The target is a globin: MQETLYERLGGIFAIAAIVNHFSDALITNPVVGQHSANKALADWHNNSLANLPGLKWMRTLWVASITGGPYTYVGTKPDASPLGLQNAHARFKITSEEFDAVADELLKTLKIGKVGDKEIQEVMGAFAAHKNEVIAGSKI

The starting antibody Fv, numbered sequentially along its heavy (H:) and light (L:) chains, is: VH: QVQLQESGAGLVKPSETLSLTCGVAGGSIRRYSSSWIRQPPGKGLEWIGEISFAGIIFYNPSLKSRVTISVDTSKSQFSLKLSSVTAADTAVYYCARAGPQYRNRDSLLYWGQGTLVTVSS VL: DIQMTQSPSILSASVGDRVTITCRASQSISKMLAWYQQKPGKAPTLVIYDATNLQSGVPSRFSGTESGTEFTLTISSLQPDDFATYYCQQFYSTHDTFGQGTKLEIK

The predicted pose of the binder on its target:
Amino acid sequence: MQETLYERLGGIFAIAAIVNHFSDALITNPVVGQHSANKALADWHNNSLANLPGLKWMRTLWVASITGGPYTYVGTKPDASPLGLQNAHARFKITSEEFDAVADELLKTLKIGKVGDKEIQEVMGAFAAHKNEVIAGSKI
Amino acid sequence: QVQLQESGAGLVKPSETLSLTCGVAGGSIRRYSSSWIRQPPGKGLEWIGEISFAGIIFYNPSLKSRVTISVDTSKSQFSLKLSSVTAADTAVYYCARAGPQYRNRDSLLYWGQGTLVTVSS
Amino acid sequence: DIQMTQSPSILSASVGDRVTITCRASQSISKMLAWYQQKPGKAPTLVIYDATNLQSGVPSRFSGTESGTEFTLTISSLQPDDFATYYCQQFYSTHDTFGQGTKLEIK
């Protein structure tokens, strides 16, 4: 039988490690991190890092759920999507360029983690499918 | 301060298994990528393989059939076994670990001092 | 596999010279490249990470650049301590290939 993407990524421990490295890399990312031109992102990464462990947990659950793992993620700010991504990102006014910078960081993290090319394509495709939800707050 | 130290036999007979252990002090092994690299006398660096921060292992294709990398996180150690050695496997063997999560996490920041392994009858 | 080709294999230079060492990747590697310095009998040490970023504690005369698949390490004014062998390494593929090395010798 074909393994789920969750299993091919290595299960919850590998996913948590990937999310941990990804989330830490974003702190100093020049586009979205502590020196971002986006003041809401810079403020969060300078002043709200006490919340990072919770955010890492939410991201890990989200990835585990959408990849077919034995977890359910329910967004804390539901909207037209069960994941609530538009509401969760609205106050940050995320631009397309900022989204793409996050995507680039995720790709680098997956490669450094030695995730296989097929699995990387599947993760990056799933990430990209949510772009419009995430950037909705920055549109007029 | 992170410090790495290779240990194991410095002389191995042809056709036997080369076995090395890298001890990691002053830091964690679990959250960082760890690699084995070798250098034949007078020659360049050759990547042997890596266990990534996610626990995923990859090997140099030319060595894949003979190499095993393993980790013991309770002892902060990772190990190399290379079976069926020949004189071509004589080299200085290094263990190395990636840098901190924020900066140089994809580069080998910490290196052991290296240990010469000679394959000879 | 991604091949990393370094040039030159041997570079002779004098103290004070500006030197450039080149590493070319066989395909795009998206800045996932490091430079290492190795002195005889010693382990390599990290000089440049992410193609262009200077590692902490490395002198500012060292710099890295990237253009397409071509990566350079430059030493702006060569010092006696800089005579060593230099290696690039890519981290884009699952097989972290080294270049074959460039030996920087005193002229």

All structures and binding changes described here are computational predictions, not experimental observations.

Q: H:Ile56 rests against the globin's Lys114 and Val115, while H:Asp106 forms a salt bridge with its Lys108 and touches its Ile112 (target residues carry no prefix). What do H:I56R and H:D106G do?

A: The variant comes out ahead in the prediction and becomes the baseline. H:Arg56 still touches Lys114 and hydrogen-bonds to the Arg8 backbone. H:Gly106 gives up the salt bridge, but L:Phe91 now meets Ile112. The new contacts probably outweigh the loss, though neither mutation can be credited alone.

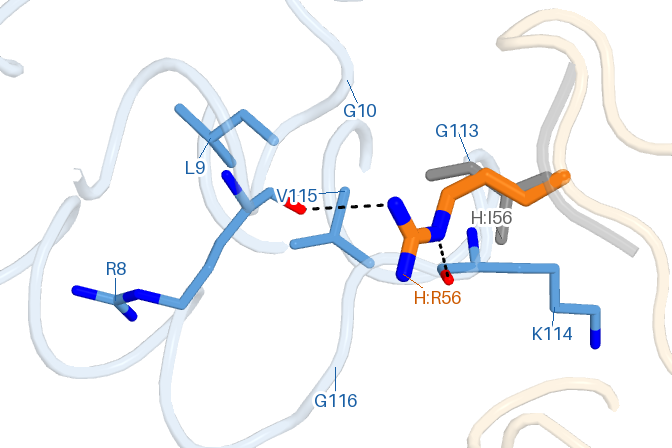
H:I56R near Arg8, Lys114 and Val115, with the old side chain gray, the new one orange and target residues blue. These views use one predicted model apiece and draw its polar contacts as dashes; the text counts only contacts that most of the models share.

Q: H:Arg56 contacts Arg8 and Lys114, and H:Tyr102 lies against Thr28. What follows from H:R56E with H:Y102N?

A: Binding is predicted to weaken greatly, and the baseline stays. No reliable pose emerges. Glutamate cannot donate arginine's hydrogen bond and asparagine offers less surface than tyrosine, so either could be responsible.

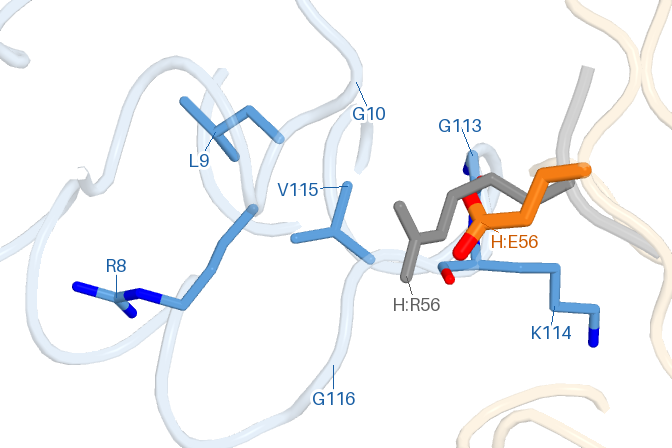
H:R56E overlaid on the baseline pose, near Arg8 and Lys114.

Q: H:Gln101 touches Asp24, and H:Gly106 only grazes Ile112. How does H:Q101Y with H:G106N fare?

A: It falls far behind in the prediction and is dropped. The antibody cannot be placed with confidence. Both mutations enlarge CDR-H3 residues, which might crowd or reshape the loop.

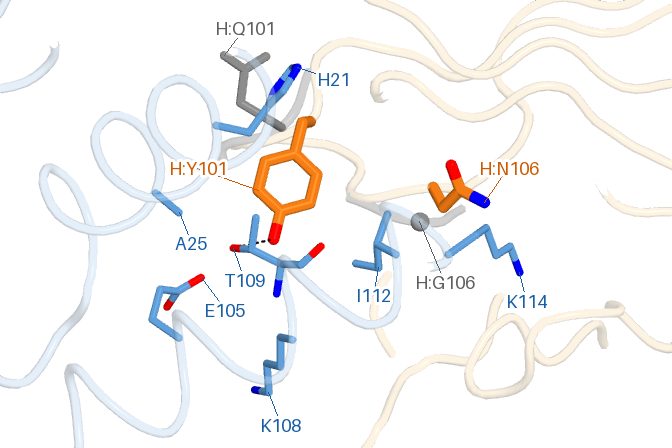
H:Q101Y and H:G106N, with His21, Lys108 and Ile112.

Q: H:Phe53 nestles among Ala17, Ile18, His21, Thr109, Ile112 and Gly113, while L:Met32 lies against Lys108 and Lys111. What about H:F53N with L:M32R?

A: The pair is predicted to weaken binding sharply and is not kept. The pose is uncertain, but asparagine probably suits this largely nonpolar patch of helices poorly, and arginine would bring positive charge beside the lysines.

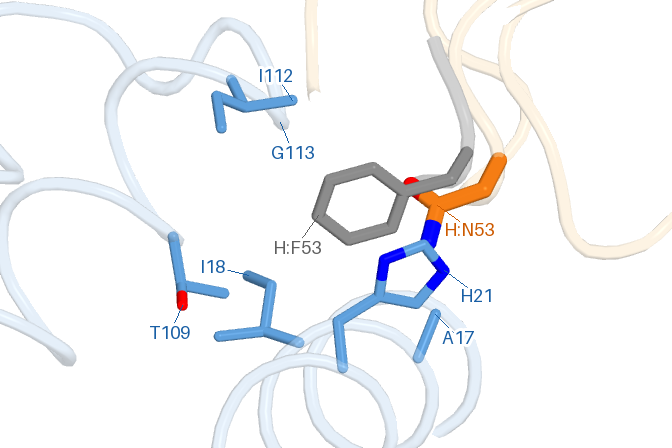
H:F53N overlaid on the baseline pose, among Ile18, His21 and Ile112.

Q: H:Arg31 hydrogen-bonds to His21 through its own backbone. What is the effect of H:R31G?

A: Predicted binding is about the same, so the baseline keeps arginine. Glycine makes the same backbone bond, suggesting that the side chain adds little. Elsewhere, L:Thr94 loses contact with Lys114.

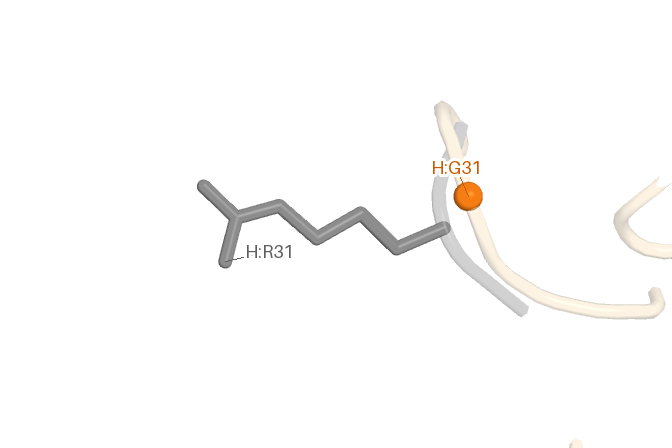
H:R31G, with no target residue close enough to be drawn.

Q: H:Tyr102 touches Thr28, and L:Tyr92 touches Lys111. What happens when H:Y102F and L:Y92F remove their hydroxyls?

A: The variant comes out roughly level in the prediction and is not adopted. H:Phe102 lies against Asp24 and Ala25, and L:Phe92 stays on Lys111. The rings alone appear sufficient.

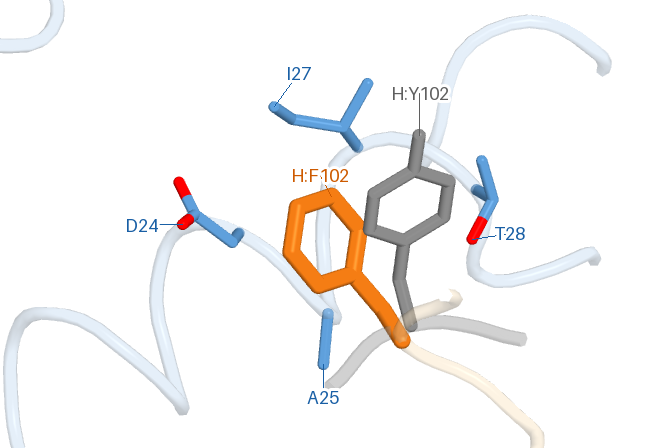
H:Y102F beside Asp24, Ala25 and Thr28.

Q: L:Thr94 sits against Lys114. How does L:T94S compare?

A: Predicted binding hardly changes, and threonine stays. L:Ser94 hydrogen-bonds to Lys114 through its backbone, perhaps offsetting the lost packing.

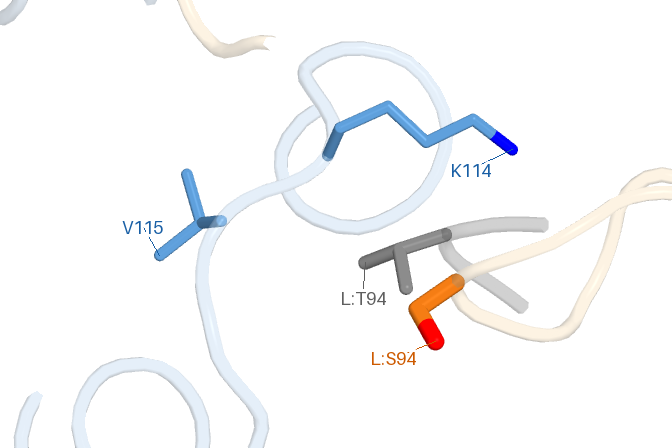
L:T94S beside Lys114 and Val115.

Q: H:Phe53 occupies the patch around Ile18 and Ile112, and L:Met32 contacts Lys108 and Lys111. What do H:F53L and L:M32W do?

A: They are predicted to weaken binding greatly and are discarded. No dependable pose results, although both residues remain hydrophobic. Shape may matter: leucine lacks the broad, flat ring, and tryptophan may be too bulky for methionine's place.

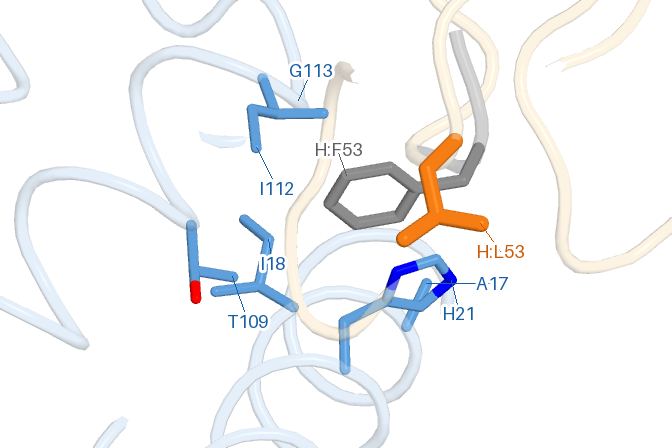
H:F53L overlaid on the baseline pose, among Ile18, His21 and Ile112.

Q: With H:Phe53 in that same patch, what does H:F53S do alone?

A: It lands far behind in the prediction, so phenylalanine stays. There is no trustworthy pose to inspect, but this single mutation isolates the position. Small, polar serine presumably cannot cover the surface that the ring buries.

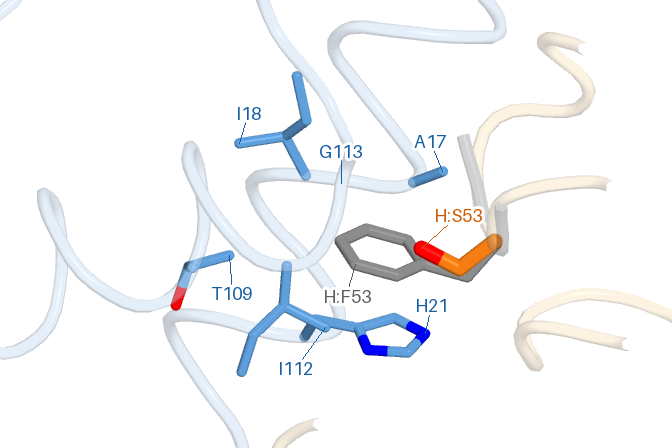
H:F53S overlaid on the baseline pose, among Ala17, Ile18 and Ile112.

Q: H:Ala98, in CDR-H3, makes no consistent contact with the target. What comes of H:A98D?

A: The mutation is predicted to strengthen binding and joins the baseline. H:Asp98 merely brushes Ile112, but the H:Tyr102 backbone gains a hydrogen bond to Thr28, and H:Arg105 gains one to the backbone of the globin's Glu105. The benefit seems indirect, perhaps from settling the loop.

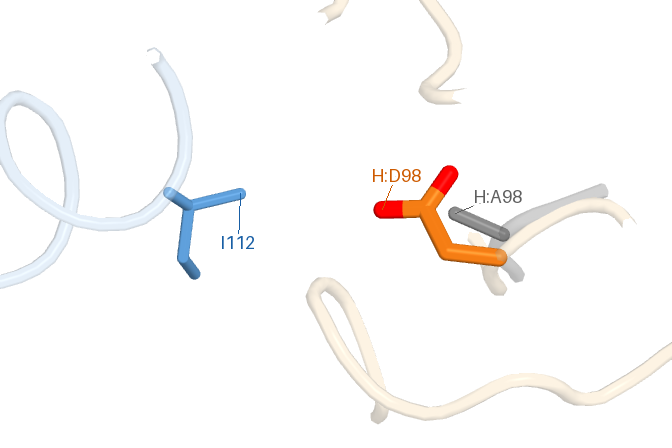
H:A98D near Ile112.

Q: H:Ala54 lightly touches Ala14, Ala17, Ile18 and Gly113, and L:Thr94 rests on Lys114. How does H:A54K with L:T94Y fare?

A: It comes out behind in the prediction and is set aside. H:Lys54 meets Ile18 and bonds to the Gly113 backbone, while L:Tyr94 touches Lys114 and Gly116. CDR-H3 also gains contacts, but H:Ser52 loses its hold on Gly113 and Lys114, and H:Arg56 its bond to Arg8. The larger side chains may displace CDR-H2.

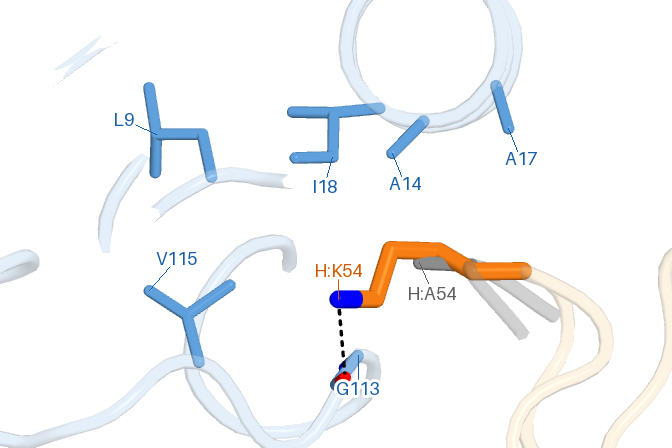
H:A54K near Ala14, Ile18 and Gly113.

Q: H:Ser52 bonds to the Gly113 backbone and touches Lys114, while L:Tyr92 lies against Lys111. What about H:S52R with L:Y92D?

A: Predicted binding is far weaker, and the baseline stands. With no credible pose the cause is unclear, but arginine probably cannot fit where serine approaches the target so closely. Aspartate also removes the ring beside Lys111.

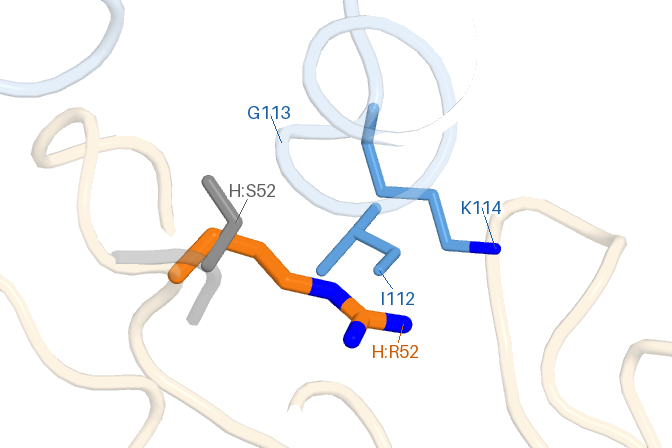
H:S52R beside Ile112, Gly113 and Lys114.

Q: L:Phe91 contacts Ile112, and L:Tyr92 contacts Lys111. What follows from L:F91K and L:Y92V?

A: They are predicted to weaken binding and are not retained. L:Lys91 sits near the positive Lys114, and L:Val92 scarcely reaches Lys111. L:Ser30 gains a hydrogen bond to Lys111, but H:Ser52 and H:Arg56 lose theirs to the target backbone. Repulsion and lost packing may both contribute.

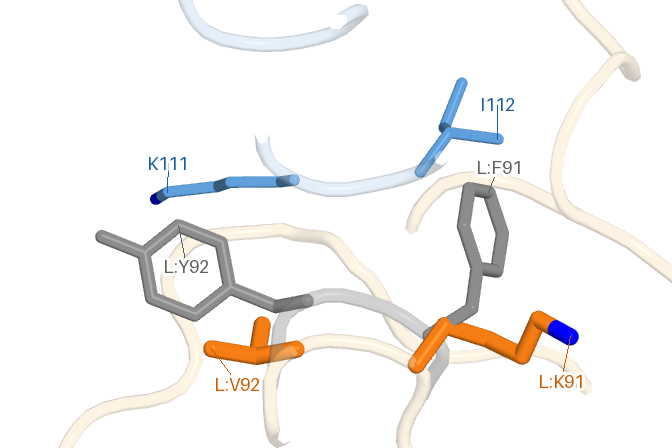
L:F91K and L:Y92V beside Lys111 and Ile112.

Q: H:Glu50 lies against Lys114 in a salt bridge, and H:Ala54 skims Ala14, Ala17, Ile18 and Gly113. What do H:E50D and H:A54I do?

A: This variant comes out ahead in the prediction and becomes the baseline. H:Asp50 keeps the salt bridge, and H:Ile54 packs against Ala14, Ile18 and Gly113. H:Phe53 loses Thr109, and L:Ser93 its backbone bond to Lys114. Fuller nonpolar packing is a plausible reason for the gain, although the two mutations' effects are not separated.

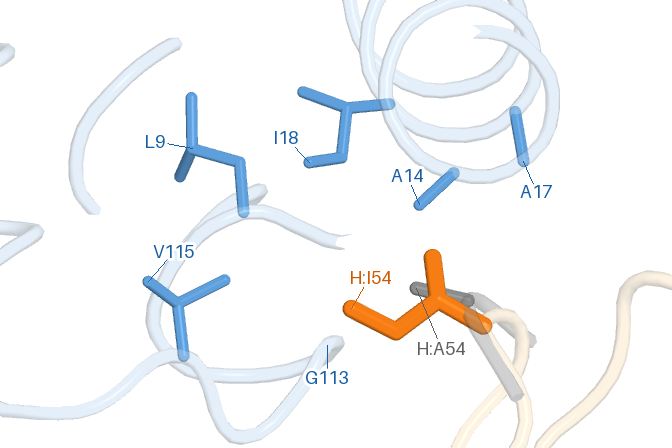
H:A54I near Ala14, Ile18 and Gly113.

Q: H:Ser33 just reaches Ile112, and H:Phe58 leans on Lys114. How does H:S33W with H:F58N compare?

A: Binding is predicted to weaken, so neither is kept. Both new residues touch Lys114, while H:Arg56 gains a hydrogen bond to the Leu9 backbone and H:Gln101 one to His21. These contacts do not explain the decline.

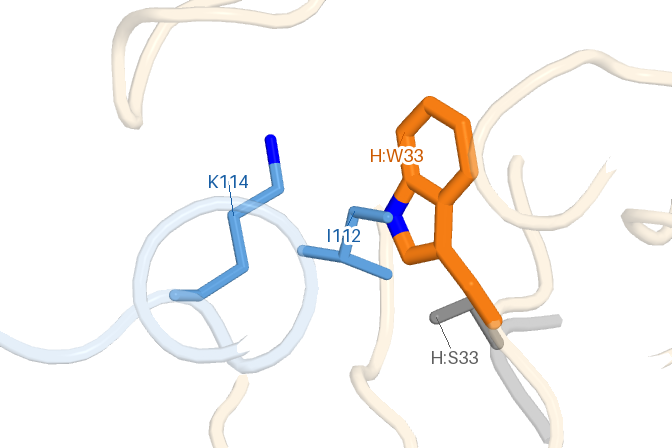
H:S33W near Ile112 and Lys114.

Q: H:Phe53 contacts Ala17, Ile18, His21, Ile112 and Gly113, and H:Gln101 now touches His21. What happens with H:F53T and H:Q101Y?

A: The variant comes out behind in the prediction and is dropped. H:Thr53 retains only His21, and H:Tyr101 finds no stable contact. Nearby packing shifts, and H:Tyr102 loses its bond to Thr28. The missing ring is a likely cause, as with H:F53S, though tyrosine may contribute.

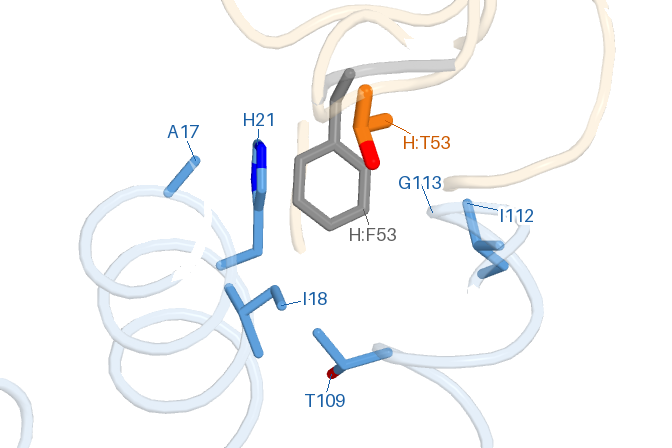
H:F53T among Ile18, His21 and Ile112.

Q: H:Asp50 pairs with Lys114, and the H:Tyr102 backbone bonds to Thr28. What is the effect of H:D50E with H:Y102L?

A: The pair is predicted to weaken binding, leaving the baseline unchanged. H:Glu50 touches Lys114 without a salt bridge, H:Leu102 hardly meets Thr28, and L:Thr94 loses a backbone bond to Lys114. New bonds from H:Arg103 to Ala25, Glu105 and Lys108 apparently do not compensate. Glutamate made the Lys114 bridge earlier, so its length alone is an unlikely explanation.

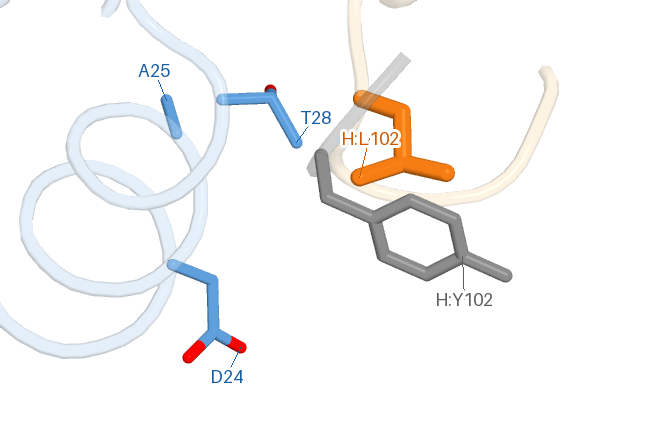
H:Y102L beside Asp24, Ala25 and Thr28.

The best design overall carries H:E50D, H:A54I, H:I56R, H:A98D and H:D106G, and is predicted to bind far more strongly than the start: VH: QVQLQESGAGLVKPSETLSLTCGVAGGSIRRYSSSWIRQPPGKGLEWIGDISFIGRIFYNPSLKSRVTISVDTSKSQFSLKLSSVTAADTAVYYCARDGPQYRNRGSLLYWGQGTLVTVSS VL: DIQMTQSPSILSASVGDRVTITCRASQSISKMLAWYQQKPGKAPTLVIYDATNLQSGVPSRFSGTESGTEFTLTISSLQPDDFATYYCQQFYSTHDTFGQGTKLEIK

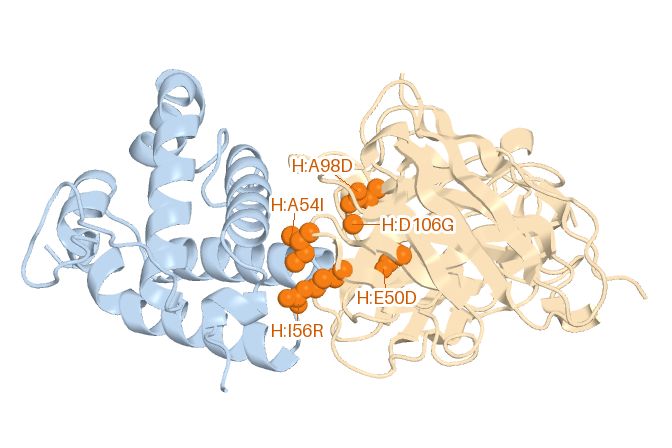
The final complex, with the globin pale blue, the antibody pale orange and side chains that differ from the start as orange spheres.

Against this globin, the predictions favor an aromatic ring at H:Phe53, covering the patch around Ile18, His21 and Ile112. Beside it they favor a small hydrogen-bonding H:Ser52, a nonpolar H:Ile54 and a long donor, H:Arg56, reaching the Arg8 backbone, though these preferences rest on paired mutations.

The target's lysines take acidic partners and nonpolar packing in the modelled complex. H:Asp50 and L:Asp96 pair with Lys114, and L:Asp50 with Lys108, while H:Phe58, L:Met32, L:Phe91 and L:Tyr92 cover the stretch from Lys108 to Lys114. In CDR-H3, H:Asp98 appears to support the bonds from H:Tyr102 to Thr28 and from H:Arg105 to Glu105. The H:Arg31 side chain, the L:Thr94 methyl and the hydroxyls of H:Tyr102 and L:Tyr92 look dispensable.

The predictions argue against removing interface rings, above all that of H:Phe53. More tentatively, they disfavor bulk in place of H:Ser52 or H:Gln101, and positive charge in place of L:Met32 or L:Phe91, close to the target's lysines.